The binder covered a largely hydrophobic surface of a porin family protein from Bacteroidales, made up of the side of a β-sheet and a neighbouring helix. The starting design was a 68-residue minibinder with five strands. All structures and effects described here came from computation, and none was measured in an experiment.

Target sequence: MKKIIILSLFSLVSSLAMSQEAQAKNGTSAAEIIANILSNTGGGYSYDTDGNGQSQGFWVSTGYTFHVDEKLAVSPRLVYNWDNFSCDGGYSAEYKSLRVPVRADYSLVNNGTFGVGAYGGMDAEKIMRVSNNSYDSNVRPVQCSVFAGASMRIANRISANVGYRVGLLSFYKDGTGRNKGFEFSFNF

Starting binder: SDFSFRFEFEELSDDKWRVIMYINGNPVVIIITEYDDDDDDDDDYVVLEISYNGVTVAKLVAYADDDD

Predicted structure:
Amino acid sequence: MKKIIILSLFSLVSSLAMSQEAQAKNGTSAAEIIANILSNTGGGYSYDTDGNGQSQGFWVSTGYTFHVDEKLAVSPRLVYNWDNFSCDGGYSAEYKSLRVPVRADYSLVNNGTFGVGAYGGMDAEKIMRVSNNSYDSNVRPVQCSVFAGASMRIANRISANVGYRVGLLSFYKDGTGRNKGFEFSFNF
Amino acid sequence: SDFSFRFEFEELSDDKWRVIMYINGNPVVIIITEYDDDDDDDDDYVVLEISYNGVTVAKLVAYADDDD
Repeated sequence: MKKIIILSLFSLVSSLAMSQEAQAKNGTSAAEIIANILSNTGGGYSYDTDGNGQSQGFWVSTGYTFHVDEKLAVSPRLVYNWDNFSCDGGYSAEYKSLRVPVRADYSLVNNGTFGVGAYGGMDAEKIMRVSNNSYDSNVRPVQCSVFAGASMRIANRISANVGYRVGLLSFYKDGTGRNKGFEFSFNF
Repeated sequence: SDFSFRFEFEELSDDKWRVIMYINGNPVVIIITEYDDDDDDDDDYVVLEISYNGVTVAKLVAYADDDD
């Protein structure tokens, strides 16, 4: 299976037109908003288990960063997530979901071209569809998780992230297992 | 530092959602469209189209191809 996660396109003509109009609300230009959104745009991979099976997730995201001060930033994001679950005995399922993380980042090292930081936050998730060999109505349609990790900015442009995410609710209505696992991601 | 954000979600069809992310009251519209064929040889993919002030500013495409 081959995944092509990211193709980011935006119009410089649109950005220039917006900048000239200066639709800024109190000094924020459209070009600055667009650049902020793009820096929160990217994709990732996750590997999770609930104790009985494993799932692999692929996701794409976008968002916006509010800078609280020179070290602390808060970023609401939107994630479209595509999960594949499997367990022993050959059962498998595919889940598609929307996730709204709110992530805080704290800068530990920043020399202008390279950065290292820690991040943490929580998300709410709506499972929109379960397909591929399942009518499993026992899955909770709403999930909640917390996460934490480390981030690195390379070449003053690309962020790479490694983190751990823990579900706060059991994945199945009648189950006791909660998803937990590692996340890896990139933002442009 | 005062800031606010809010999300609004609307399912437009079985395969299409509209999400509006308000950033300090400014709407950023994200249209999510799934292209999902029933186990054909065609690829499945999703498109996120992000717009601000009525103009598309970014489009993300993610493919799922089953022939490894």

Each mutant was made from, and compared with, the best design at that point, called the parent.

## Mutant 1

F9Y/D15G/I30R changed the binder's Phe9, which lay against target Leu78, Leu98 and Val100, its Ile30, which touched target Thr62 and Leu78, and the peripheral Asp15. The variant was predicted to engage the target far less strongly than the parent. No reliable binding pose emerged. A hydroxyl and a charge may both have been unwelcome around target Leu78.

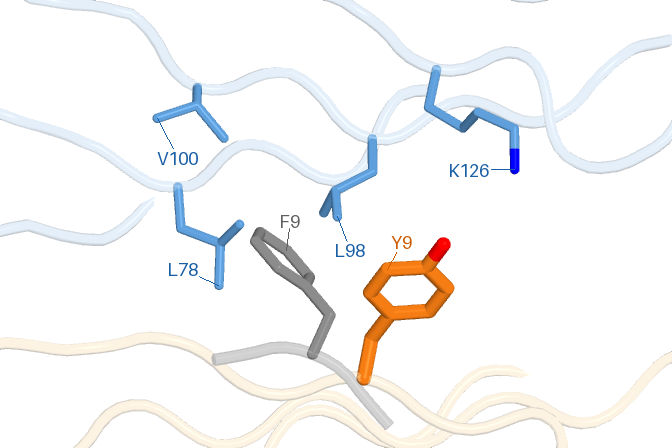
F9Y beside target Leu78, Leu98 and Val100, with the old side chain gray, the new one orange and target residues blue. These views use one predicted model apiece and draw its polar contacts as dashes; a bond that most other predictions lack is treated as absent in the text.

## Mutant 2

In S4A/D44N/V46L, binder Val46 had rested on target Tyr80, while Ser4 and Asp44 had only grazed target Phe66 and Trp82. The result was likely a much poorer binder than the parent. The model could not place it with confidence, and the old contacts offered no clear explanation for such mild changes costing so much.

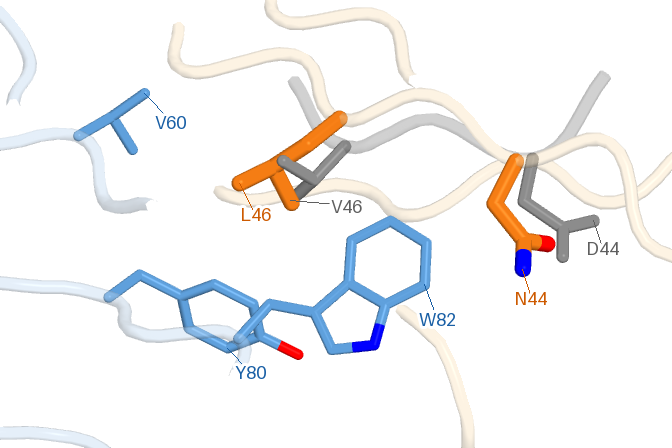
V46L and D44N with target Val60, Tyr80 and Trp82.

## Mutant 3

S4A/F9L/A64V altered binder Ser4 near target Phe66, Phe9 on the target's Leu78, Leu98 and Val100, and Ala64 against target Trp82. Following these changes, the binder was expected to bind far less tightly. Its position on the target was uncertain. Leucine may have underfilled the space left by the phenyl ring, although valine could also have crowded Trp82.

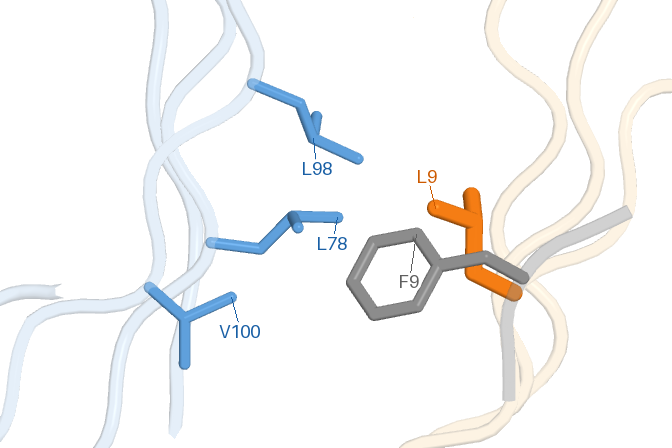
F9L with target Leu78, Leu98 and Val100.

## Mutant 4

F3W/F5V/I23L changed binder residues clustered on target Phe66. Phe5 had also reached target Pro76 and Val102, and Ile23 target Tyr64. The variant engaged the target less strongly than the parent in the prediction. The pose shifted, with Trp3 extending to target Val68 and Val74, Leu23 keeping the old contacts, and Val5 falling short of Val102. Extra bulk in the loop apparently did not make up for a smaller side chain on the first strand.

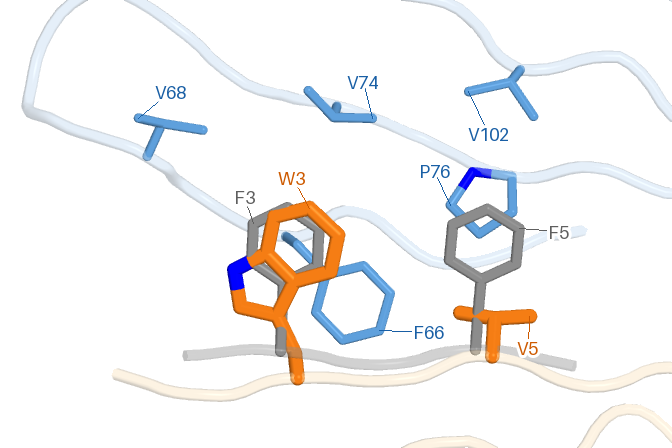
F3W and F5V with target Phe66, Val68, Val74, Pro76 and Val102.

## Mutant 5

S4V/F7V/E34N replaced the binder's peripheral Ser4, its Phe7, which covered target Pro76, Arg77 and Val100, and its Glu34, which hydrogen-bonded to target Tyr80 and formed a salt bridge with Arg129. This was likely a far poorer binder than the parent. No dependable complex was obtained. Valine offers less surface than phenylalanine, and asparagine cannot form a salt bridge, so either loss could have contributed.

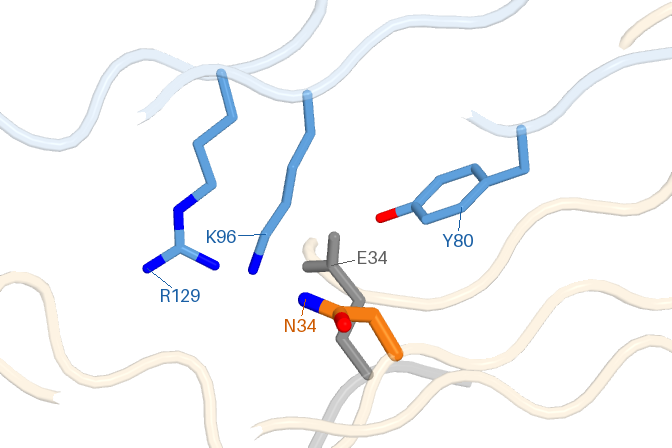
E34N with target Tyr80, Lys96 and Arg129.

## Mutant 6

D15G/E34R/Y63Q again changed binder Glu34, the partner of target Tyr80 and Arg129, along with Asp15, which brushed Arg129, and Tyr63, which had no lasting contact. Predicted binding was much looser than the parent's. The model settled on no trustworthy pose. Arginine would have brought a positive charge close to target Lys96 and Arg129, and with mutant 5 this suggested a preference for an acid at position 34.

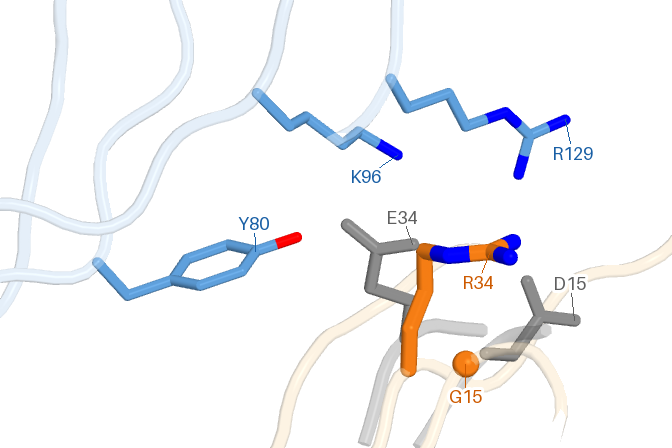
E34R and D15G with target Tyr80, Lys96 and Arg129.

## Mutant 7

F5E/F9K/Y63L substituted the binder's phenylalanines on the target's Phe66 and Leu98 patches, as well as the non-contacting Tyr63. The variant was computed to engage the target far less strongly than the parent. It could not be docked convincingly, probably because burying charges against nonpolar side chains strips away their water without supplying a partner.

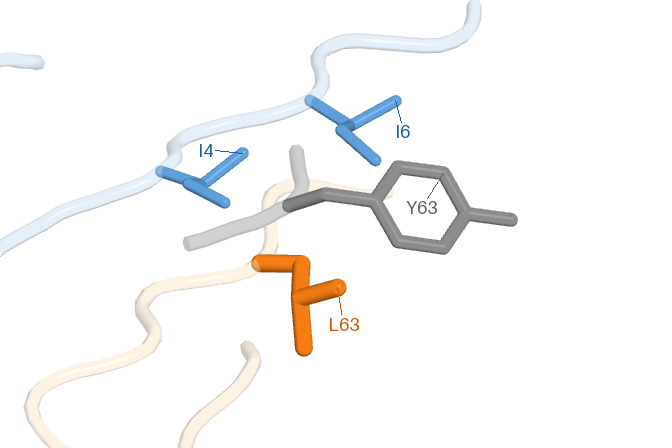
Y63L with target Ile4 and Ile6.

## Mutant 8

In W17I/V57I/D65F, binder Trp17 had touched target Met128, Val57 had touched Ile34 in the target helix, and Asp65 had made no persistent contact. The result was likely a better binder than the parent, and it became the new parent.

Ile17 still met Met128. Ile57 added target Ile37 and made backbone hydrogen bonds with target Ser11 and Leu12, while Phe65 lay against target Ile6 and paired its backbone with that of Lys3. The binder's fifth strand thus ran alongside the target's N-terminal segment. This pairing and the added hydrophobic contact plausibly explained the gain, though no single change could be credited.

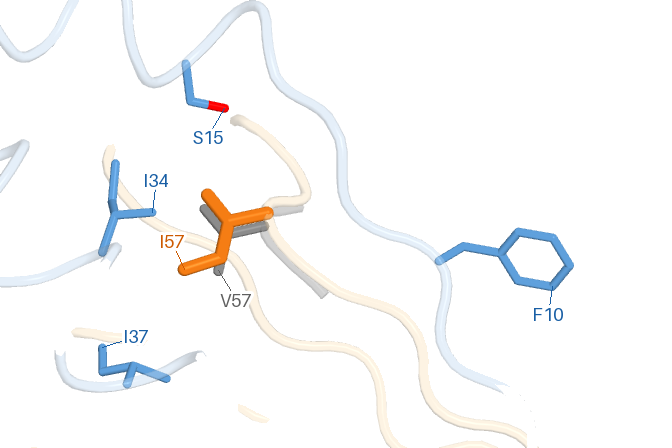
V57I with target Phe10, Ser15, Ile34 and Ile37.

## Mutant 9

I17A/M21R/Y63L changed binder Ile17 on target Met128, Met21 against target Ile37 and Gly63, and Tyr63, which in this parent contacted target Ile6 and hydrogen-bonded to its backbone. The binder was expected to hold the target far less tightly. No credible pose remained. A charged arginine next to Ile37 was a plausible cause, as was the shortened side chain at position 17.

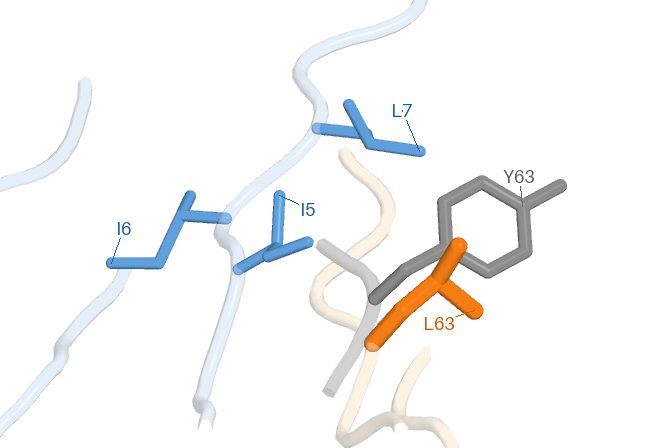
Y63L with target Ile5, Ile6 and Leu7.

## Mutant 10

F9L/I50F/F65Y altered binder Phe9 on target Leu98 and Val100, Ile50 on target Ile37 and Thr62, and Phe65 beside target Lys3 and Ile6. The variant engaged the target much less strongly than the parent in the model.

Leu9 lost Val100, Phe50 kept the same partners, and Tyr65 moved its backbone hydrogen bond to target Ile4. Binder Ile30 also came away from target Thr62 and Leu78, perhaps displaced by the bulkier Phe50. Every mutant lacking Phe9 had fared badly, which suggested that the plain aromatic ring fitted best, although it was never changed alone.

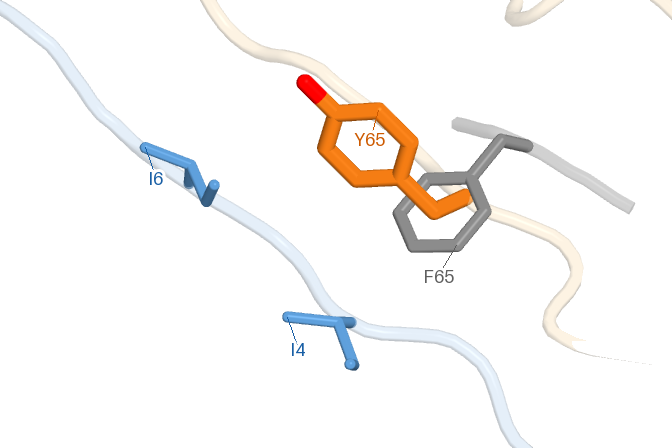
F65Y with target Ile4 and Ile6.

## Mutant 11

In F5I/A58Y/K59V, binder Phe5 had rested on target Phe66 and Pro76, Ala58 had lightly touched target Leu38 and the segment around Phe10, and Lys59 had paired its backbone with that of Phe10. The result was likely a far poorer binder than the parent.

The pose moved. Ile5 kept the old partners, but Tyr58 found no stable contact and Val59 lay against target Thr41. The backbone bond to Phe10 disappeared, as did that from binder Ile57 to target Ser11. Tyrosine may have been too large to let the strands pair as before.

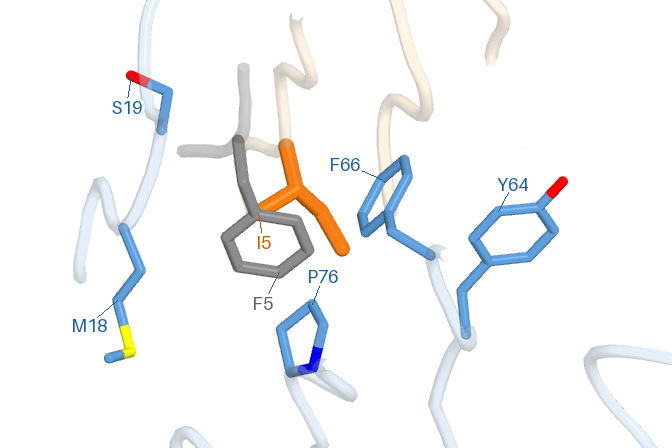
F5I with target Tyr64, Phe66 and Pro76.

## Mutant 12

F5W was a single change to the binder residue lying on target Phe66 and Pro76. Following it, the binder was predicted to bind more tightly than the parent, and the change was carried forward.

Trp5 kept those contacts and reached target Val102. Binder Phe7 regained target Pro76 and Asp66 formed a salt bridge with target Lys3, although Phe65 lost its backbone bond to that lysine. The larger indole probably filled the hydrophobic patch more completely, consistent with the poorer predictions for mutants carrying valine, isoleucine or glutamate here.

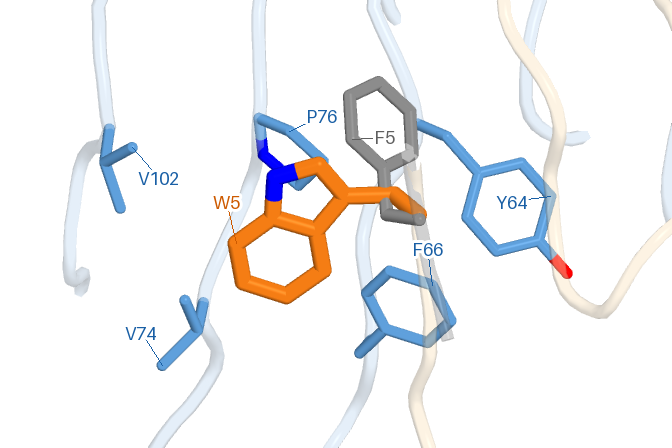
F5W with target Tyr64, Phe66, Val74, Pro76 and Val102.

## Mutant 13

N24V changed a binder loop residue that made a backbone hydrogen bond with target Asn26. The variant was predicted to engage the target about as strongly as the parent and was not retained. Val24 preserved the bond and leaned on target Asn26 and Phe66, while the salt bridge from binder Asp66 to target Lys3 was lost. These effects may have cancelled, or the loop side chain may simply have mattered little.

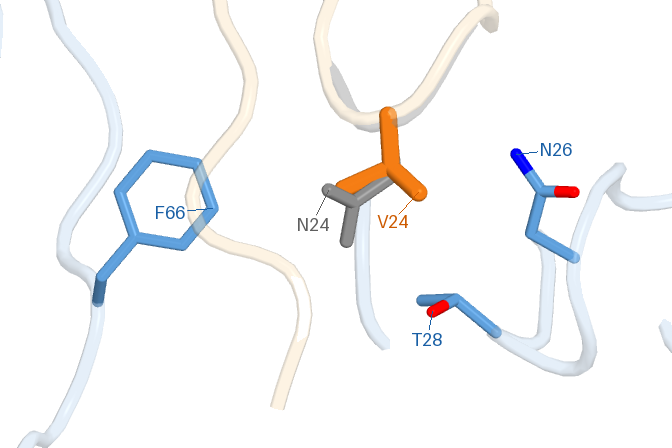
N24V with target Asn26, Thr28 and Phe66.

## Mutant 14

A58T/A62M enlarged alanines on the binder's fifth strand. Ala58 had scarcely reached target Leu38, and Ala62 had only skimmed target Leu7 and Val60. This was likely a better binder than the parent, which it replaced.

Thr58 settled against Leu38, and Met62 contacted target Ile4, Phe58, Trp59, Val60, Tyr80 and Trp82. Binder Glu34 lost a salt bridge with target Lys96. The flexible methionine appeared to fill an aromatic-lined space, and threonine seemed to fit where tyrosine had not, but their contributions were not separated.

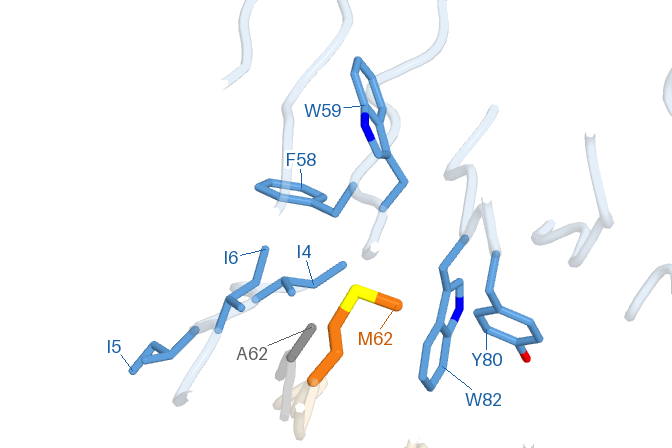
A62M with target Ile4, Phe58, Trp59, Tyr80 and Trp82.

## Mutant 15

F3I/M21F changed binder Phe3, which touched target Phe66, His67 and Val68, and Met21, which lay over target Gly63. The binder was expected to bind about as tightly as the parent, which was kept. Ile3 retained only Phe66, whereas Phe21 added target Ile37, Tyr64 and Pro76. Contact gained at one position may have offset that lost at the other.

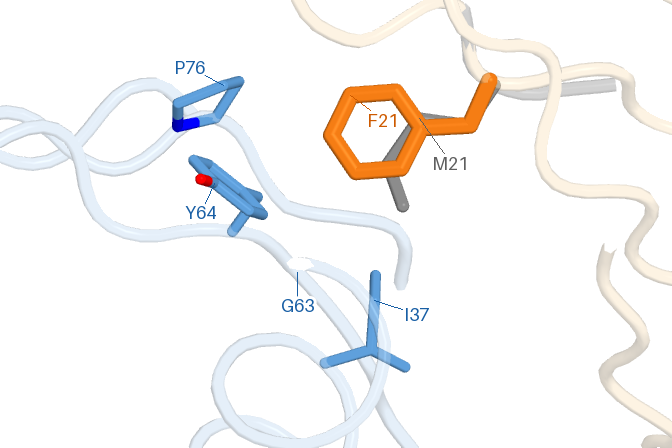
M21F with target Ile37, Gly63, Tyr64 and Pro76.

## Final design and interface preferences

The best design was mutant 14, carrying F5W/W17I/V57I/A58T/A62M/D65F relative to the start. It was predicted to bind far better than the starting design, with a confidently modelled interface.

Final binder: SDFSWRFEFEELSDDKIRVIMYINGNPVVIIITEYDDDDDDDDDYVVLEISYNGVTITKLVMYAFDDD

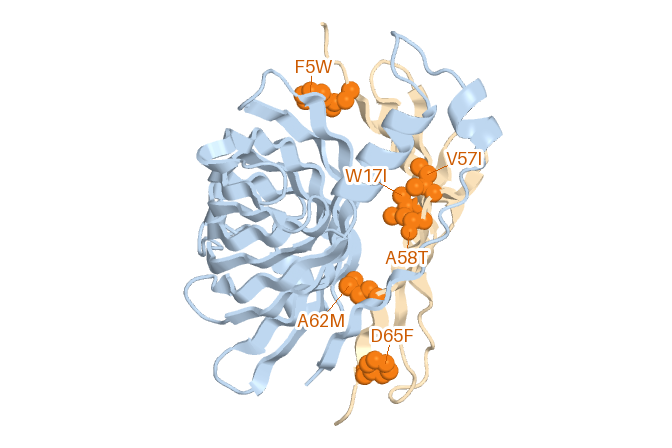
The final complex, with the target pale blue, the binder pale orange and side chains that differ from the start shown as orange spheres.

The predictions favored large aromatic side chains along the binder's first strand: tryptophan at position 5 on target Phe66, Pro76 and Val102, and phenylalanines at 7 and 9 across target Pro76, Leu78, Leu98 and Val100. Uncharged, nonpolar residues suited binder positions 21, 30 and 50, and an acid suited position 34 beside target Tyr80 and Arg129. On the fifth strand, the favored set was Ile57 and a compact Thr58 against the target helix, Met62 among the target's aromatic residues, and Phe65 along its N-terminal segment.

Only F5W was shown to help on its own, so the other preferences rested on combined changes. With that caveat, the predictions argued against charges on the hydrophobic face, smaller side chains at binder positions 5, 7 and 9, a bulky ring at 58, and removal or reversal of the charge at 34.